The binder covered a surface on a histidine kinase from Tetragenococcus halophilus, or possibly one domain of it, where a strand runs between polar loops and a helix. The binder was a 126-residue nanobody, numbered here sequentially along its chain rather than by an antibody scheme. None of these binders was made or assayed, and all structures and outcomes are computational predictions.

Target sequence: MAKRLEILVVCGNGAVTSTVVLNKIKDALQKEGIQAKITQKRVAEGAQALESKKFDLAVSTAGQNFAQDSDVPVLNGVPFLTGVGQESVISQIVELAND

Starting nanobody: EVQLVESGGGLVQAGDSLRLSCTASGRRRGMLAMAWFRQAPGKEREFVSVIQLHDGRTDYADSVRGRFSISADSAKNTVYLQMNSLKPEDTAVYYCAVSKSGFWDTAREESEYNHWGQGTQVTVSS

Initially, the nanobody's CDR3 lay along the target strand at V74 to N76, its CDR2 met the helix at S91 to E95, and its CDR1 reached D56 and L96. Each variant was compared with its parent, the best design up to that point. All replacements were in the binder.

## Variant 1: S101T

S101T, in CDR3, came out behind in the prediction. The serine had rested against target Q64, whereas the threonine variant could not be placed reliably on the target. Threonine's extra methyl group may have crowded the loop or altered its backbone preference.

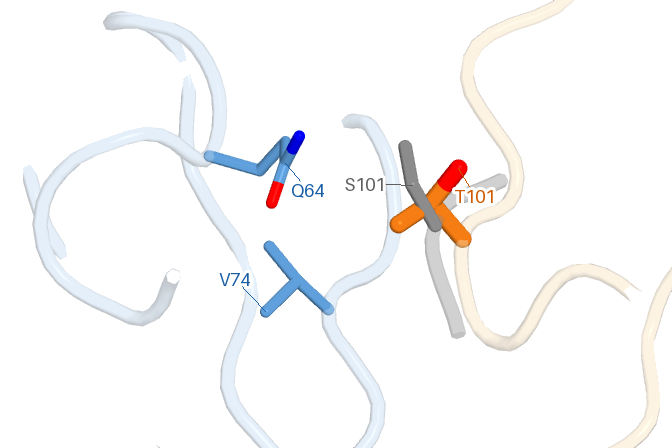
Binder S101T near target Q64 and V74, with the old side chain gray, the new one orange and target residues blue. Here and below, any dashes link polar atoms that lie close in one sampled model; some don't hold up in repeat predictions, and the text doesn't count them.

## Variant 2: H54Q

The CDR2 replacement H54Q fell far behind the parent in the prediction. Histidine had lain against target S91 and Q92 and hydrogen-bonded to E95; with glutamine, the binding mode became uncertain. Glutamine can also donate hydrogen bonds, so the ring's flat, rigid shape probably mattered too.

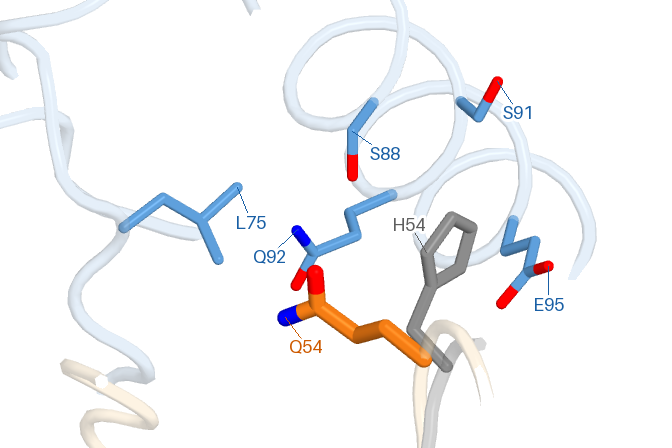
H54Q laid onto the parent's pose, with target L75, S88, S91, Q92 and E95.

## Variant 3: F103L

With F103L in CDR3, the prediction put the variant far behind. Phenylalanine had occupied a patch formed by target G63, Q64, V74, L75 and N76, and leucine yielded no dependable complex. Hydrophobicity alone seemed insufficient where a broad aromatic face had bridged loop and strand.

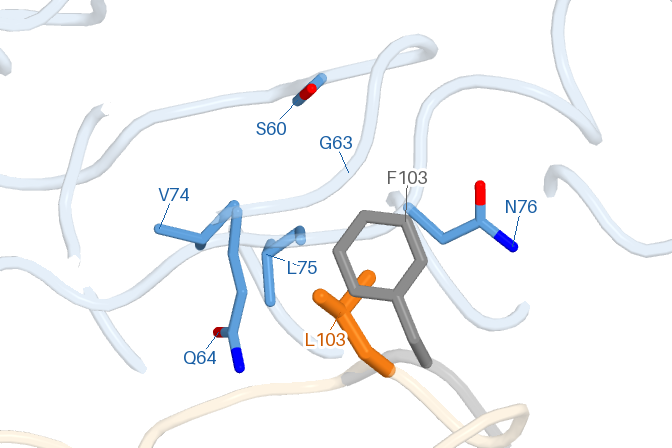
F103L with target S60, G63, Q64, V74, L75 and N76.

## Variant 4: G102L, T106V, E112T

The CDR3 replacements G102L, T106V and E112T together came out ahead in the prediction, and this variant became the parent. The backbone hydrogen bonding between G102 and target V74 gave way to a glancing contact from leucine, while binder S101 gained packing against V74. V106 newly brushed target Q64, as position 112 did both before and after. These modest changes neither explained the gain nor singled out one replacement.

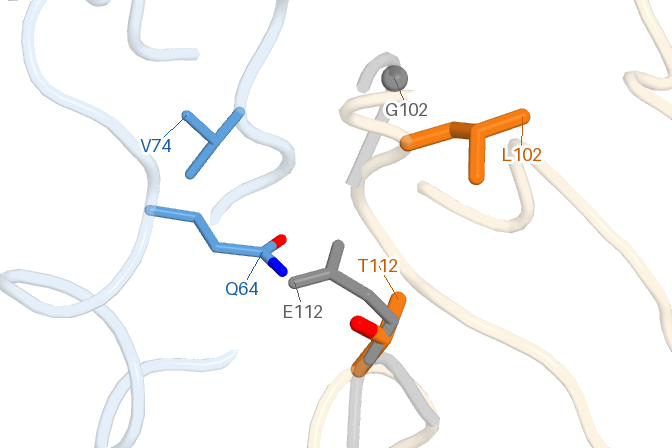
G102L and E112T with target Q64 and V74.

## Variant 5: S101Y

S101Y came out far behind in the prediction. In the parent, serine hydrogen-bonded to target Q64 and fitted against Q64 and V74, but the tyrosine variant had no well-defined position on the target. Together with the threonine result, this suggested little room for a larger side chain.

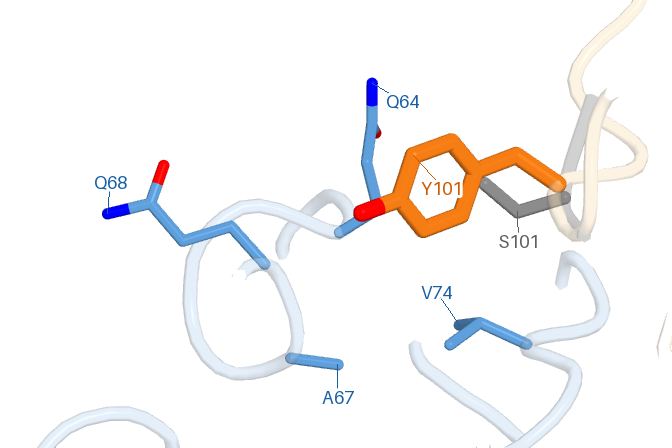
S101Y with target Q64, A67, Q68 and V74.

## Variant 6: R29P, S101D, F103I

Combining R29P in CDR1 with S101D and F103I left the variant far behind in the prediction. No reliable complex emerged. The arginine had formed a salt bridge with target D56 and a hydrogen bond to the L96 backbone, neither of which a proline side chain can supply. The set also placed a charge beside target Q64 and removed the aromatic ring at 103, so several causes were possible.

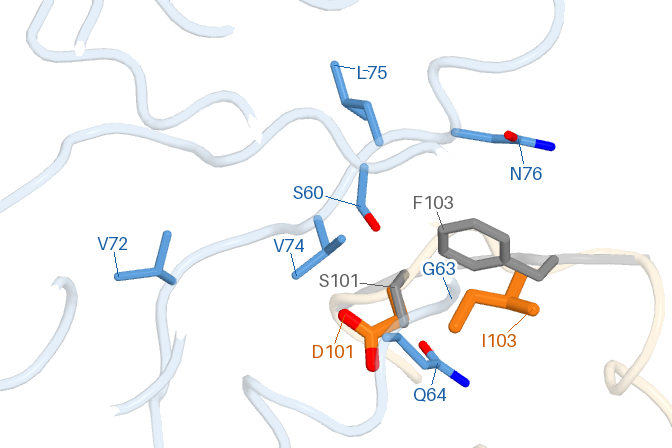
F103I and S101D laid onto the parent's pose, with target G63, Q64 and V74 to N76 among the residues drawn.

## Variant 7: G30L, F103L, T112K

A variant carrying G30L in CDR1, F103L and T112K finished far behind in the prediction. Its placement was uncertain. G30 had only grazed target P73 and L96, and T112 had grazed Q64. Because F103L alone had been heavily penalized, little could be learned about the other two replacements.

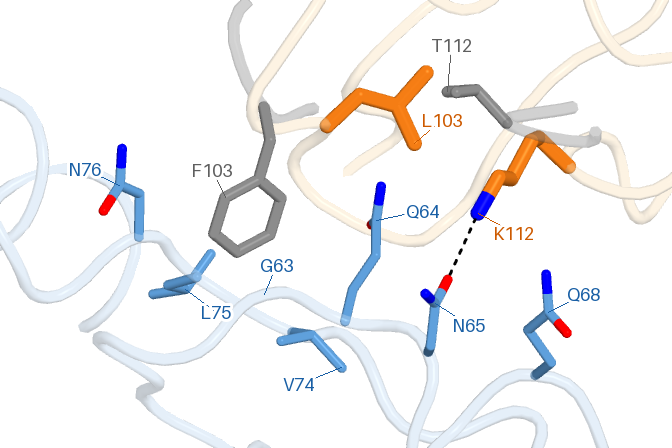
F103L and T112K near target G63 to N65, Q68 and V74 to N76.

## Variant 8: D55P, L102P, F103Y

D55P in CDR2, with L102P and F103Y, came out far behind in the prediction. Binder D55 and L102 had made only marginal contact with target S88 and V74, respectively, while F103 had filled its patch; the variant could not be positioned with confidence. The prolines may have distorted their loops, although tyrosine's added hydroxyl could also have contributed.

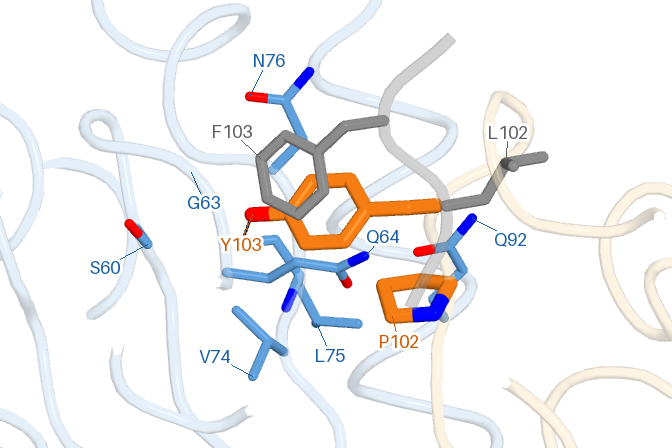
F103Y and L102P with target S60, G63, Q64, V74 to N76 and Q92.

## Variant 9: A33L

A33L, in CDR1, came out far ahead in the prediction and was carried forward. Neither alanine nor leucine made persistent contact with the target, but CDR3 shifted. Binder L102 gained backbone hydrogen bonding with target V74 and packing against L75, and K100 gained a hydrogen bond to the target S70 backbone, while S101 lost its packing against V74. The larger side chain may have supported CDR3 from within the nanobody.

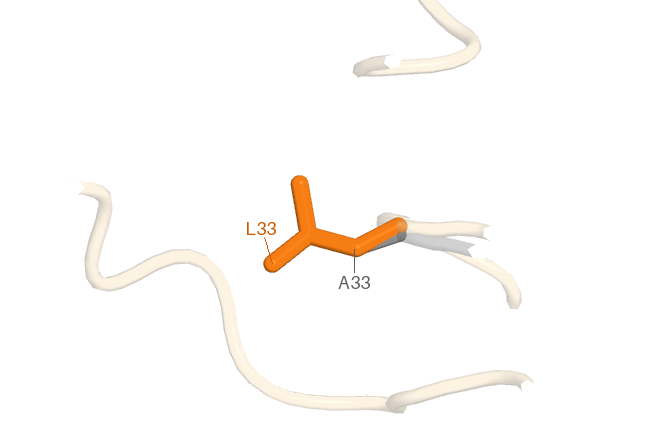
A33L, with no target residue close enough to be drawn.

## Variant 10: L102W

The prediction placed L102W far behind its parent. Tryptophan kept leucine's backbone pairing with target V74 and its contacts with L75 and Q92, and it also reached S88 and V89. Elsewhere, binder R29 lost the salt bridge that it made with target D99 in this parent. The bulky ring may have displaced the binder enough to outweigh its wider contact.

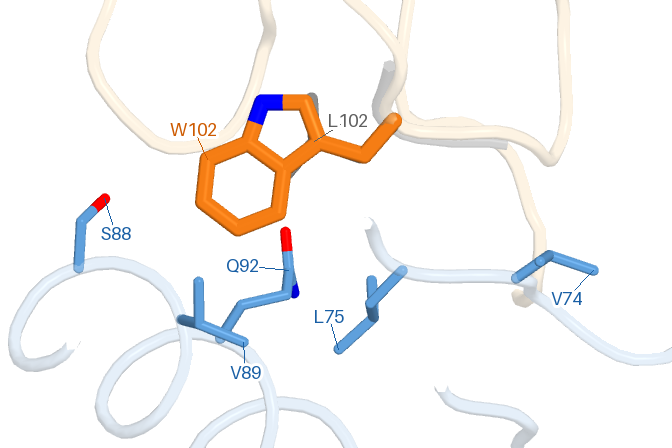
L102W with target V74, L75, S88, V89 and Q92.

## Variant 11: R29M

R29M trailed far behind in the prediction. Methionine retained contact with target L96 and added P73, but lost arginine's hydrogen bond to the L96 backbone and its salt bridge with D99. A long nonpolar chain evidently could not substitute for a positively charged hydrogen-bond donor here.

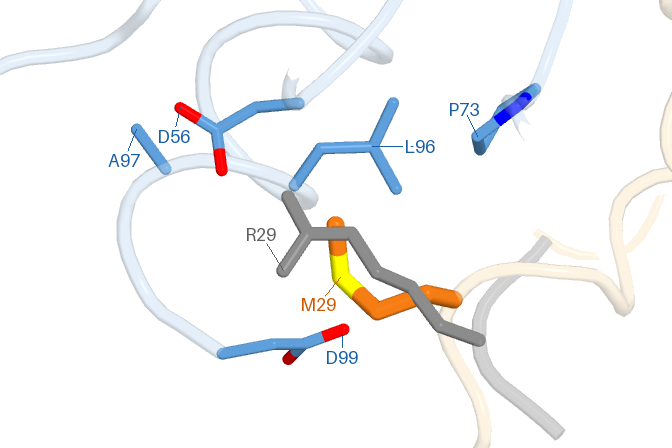
R29M with target D56, P73, L96, A97 and D99.

## Variant 12: M31R

The CDR1 replacement M31R came out ahead in the prediction, giving a new parent. Neither residue engaged the target consistently, so direct contacts did not explain the gain. A change in loop conformation was possible, as was longer-range attraction to the target's acidic residues.

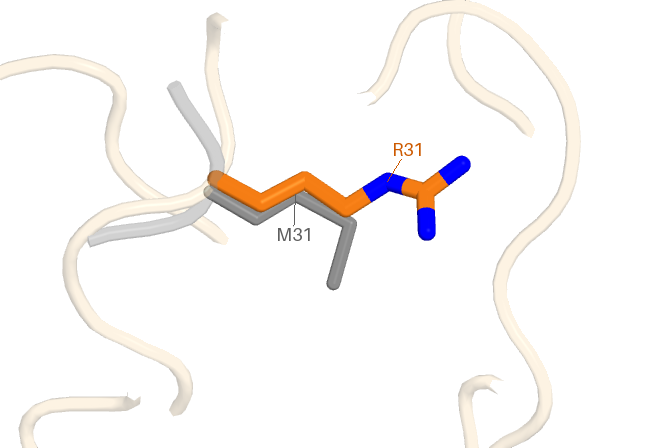
M31R, with no target residue near enough to be shown.

## Variant 13: L32H, H54T, F103T

Together, L32H in CDR1, H54T and F103T came out far behind in the prediction. No trustworthy pose was obtained. L32 had lightly touched target P73 to L75, Q92 and L96, and H54 had hydrogen-bonded to S91 and E95. Small threonines probably covered neither the helix beneath H54 nor the patch beneath F103, but the individual effects were not separated.

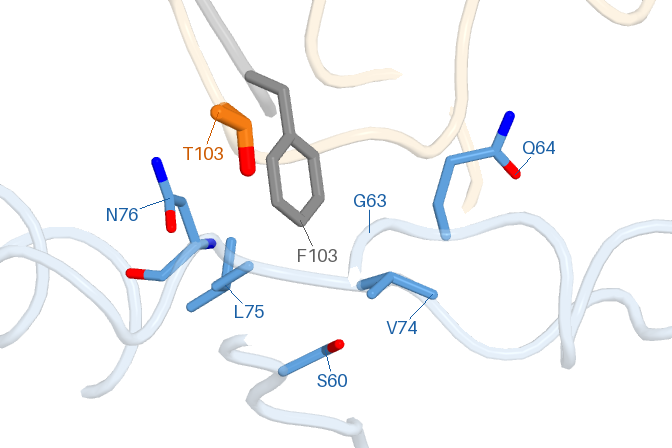
F103T laid onto the parent's pose, with target S60, G63, Q64 and V74 to N76.

## Variant 14: R29G

R29G dropped far behind in the prediction. In this parent, arginine formed a salt bridge with target D56, lay against L96 and hydrogen-bonded to its backbone. Glycine removed the whole side chain and left the binding mode unresolved, consistent with the need for charge and hydrogen bonding suggested by methionine.

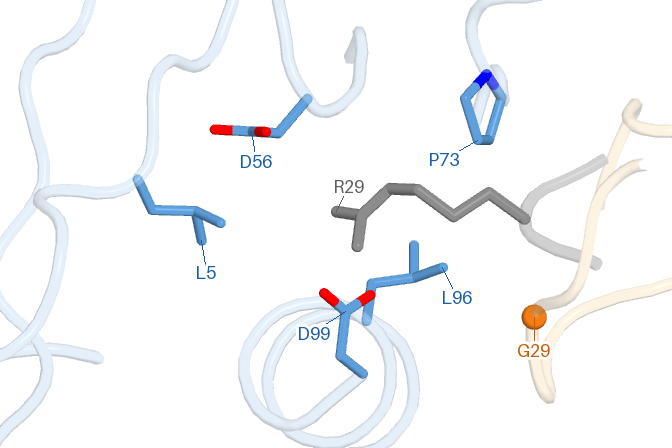
R29G laid onto the parent's pose, with target L5, D56, P73, L96 and D99.

## Variant 15: L102I, F103Y, S111A

The CDR3 set L102I, F103Y and S111A came out far behind in the prediction. Isoleucine preserved leucine's contacts, and tyrosine kept those of phenylalanine while adding hydrogen bonds to the target backbone at S60 and L75. Alanine lost only a faint contact with target Q64. The contacts did not account for the setback; the cost of burying a hydroxyl or of branching next to the backbone may have contributed.

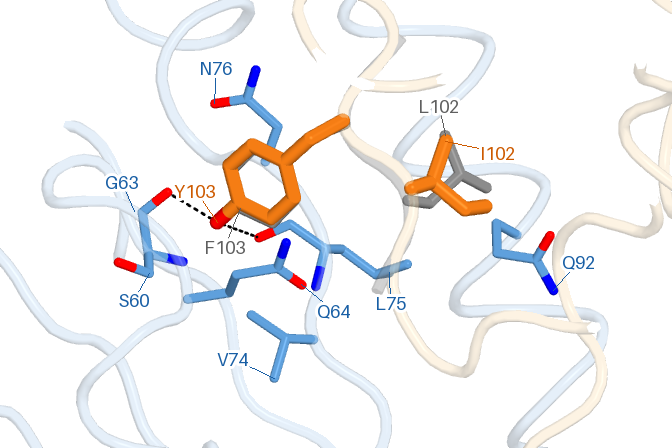
F103Y and L102I with target S60, G63, Q64, V74 to N76 and Q92.

## Variant 16: R29L, K100W, S111G

With R29L, K100W and S111G, the variant ended far behind in the prediction. It had no reliable placement. K100, in CDR3, had hydrogen-bonded to the backbone of target A67 and V72, lain along S70 and D71, and paired its own backbone with V74. Tryptophan lacks the flexible, charged tip suited to that loop, but the loss of R29 could alone have explained the result.

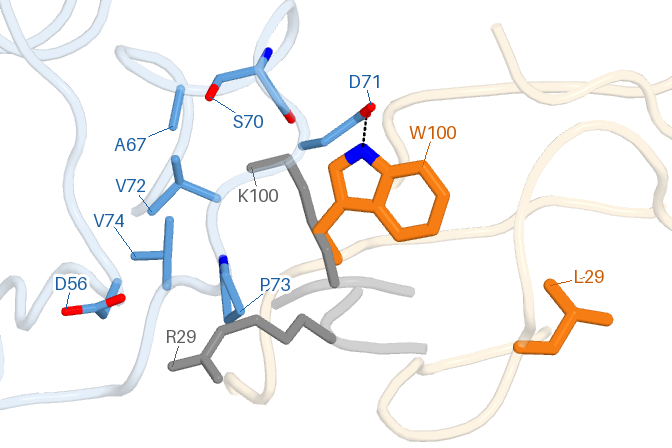
K100W and R29L with target D56, A67 and S70 to V74.

## Variant 17: L102G

Restoring the original glycine with L102G put the variant far behind in the prediction. Leucine had paired with the target V74 backbone and nestled against L75 and Q92; without it, the pose became uncertain. Glycine had made that backbone pairing in the starting design, so leucine's value in this parent probably lay in side-chain packing or a less flexible loop.

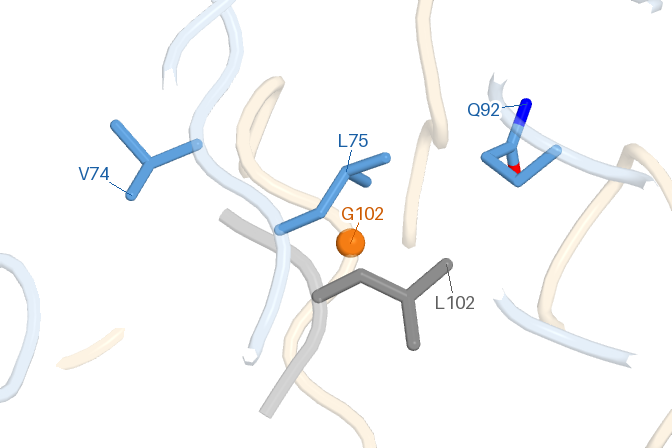
L102G laid onto the parent's pose, with target V74, L75 and Q92.

## Variant 18: S111N

S111N came out about level with the parent in the prediction and was not retained. Serine had only skimmed target Q64, and asparagine made no lasting contact, as might be expected of a peripheral position.

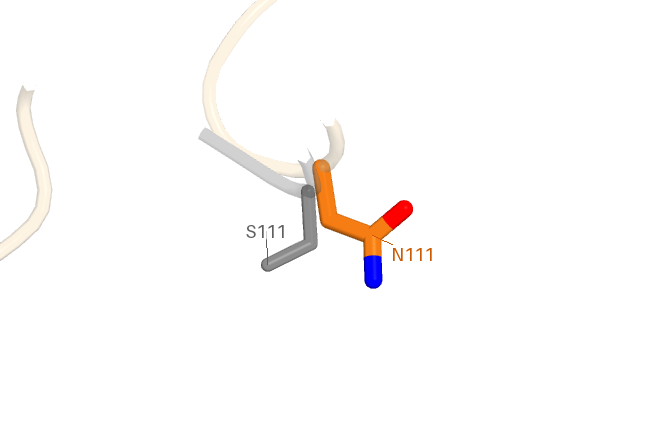
S111N, with no target residue close enough to be drawn.

## The resulting design

The best design was variant 12, carrying M31R, A33L, G102L, T106V and E112T. It came out far ahead of the starting nanobody in the prediction, and its modelled interface was of moderate confidence.

Final nanobody: EVQLVESGGGLVQAGDSLRLSCTASGRRRGRLLMAWFRQAPGKEREFVSVIQLHDGRTDYADSVRGRFSISADSAKNTVYLQMNSLKPEDTAVYYCAVSKSLFWDVAREESTYNHWGQGTQVTVSS

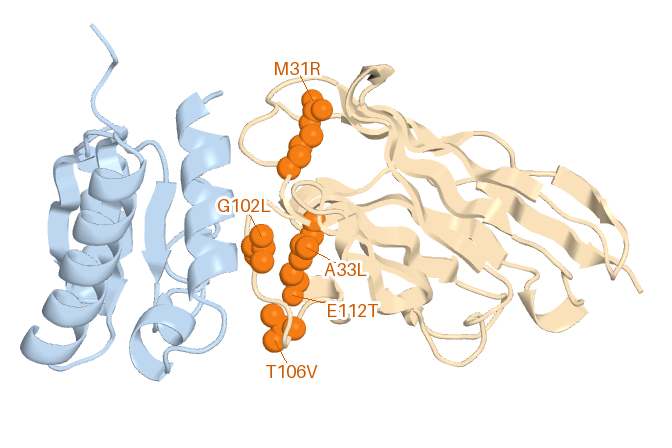
The final complex, with the target pale blue, the binder pale orange and side chains that differ from the start shown as orange spheres.

## What the predictions favored

The predictions favored a CDR3 whose backbone paired with target V74 through positions 100 and 102. Around that pairing, they favored a small serine at 101 beside target Q64, a mid-sized leucine at 102 against L75 and Q92, and phenylalanine at 103 across G63, Q64 and V74 to N76. Lysine at 100 bonded to the backbone of the target's A67 to V72 loop, although it was never replaced alone.

Outside CDR3, the preferred residues were histidine at 54, facing target S91, Q92 and E95, and arginine at 29, reaching an acidic residue and the L96 backbone. Binder R27 also formed a salt bridge with target D71 but was never varied. Leucine at 33 and arginine at 31 improved the prediction without steady contacts of their own.

The predictions argued against enlarging position 101, placing glycine or tryptophan at 102 in the improved design, and giving up the arginine at 29 or the rings at 54 and 103. Tyrosine at 103 and the prolines appeared only in combinations, all of which fell far behind. Additional contacts did not by themselves improve predicted binding.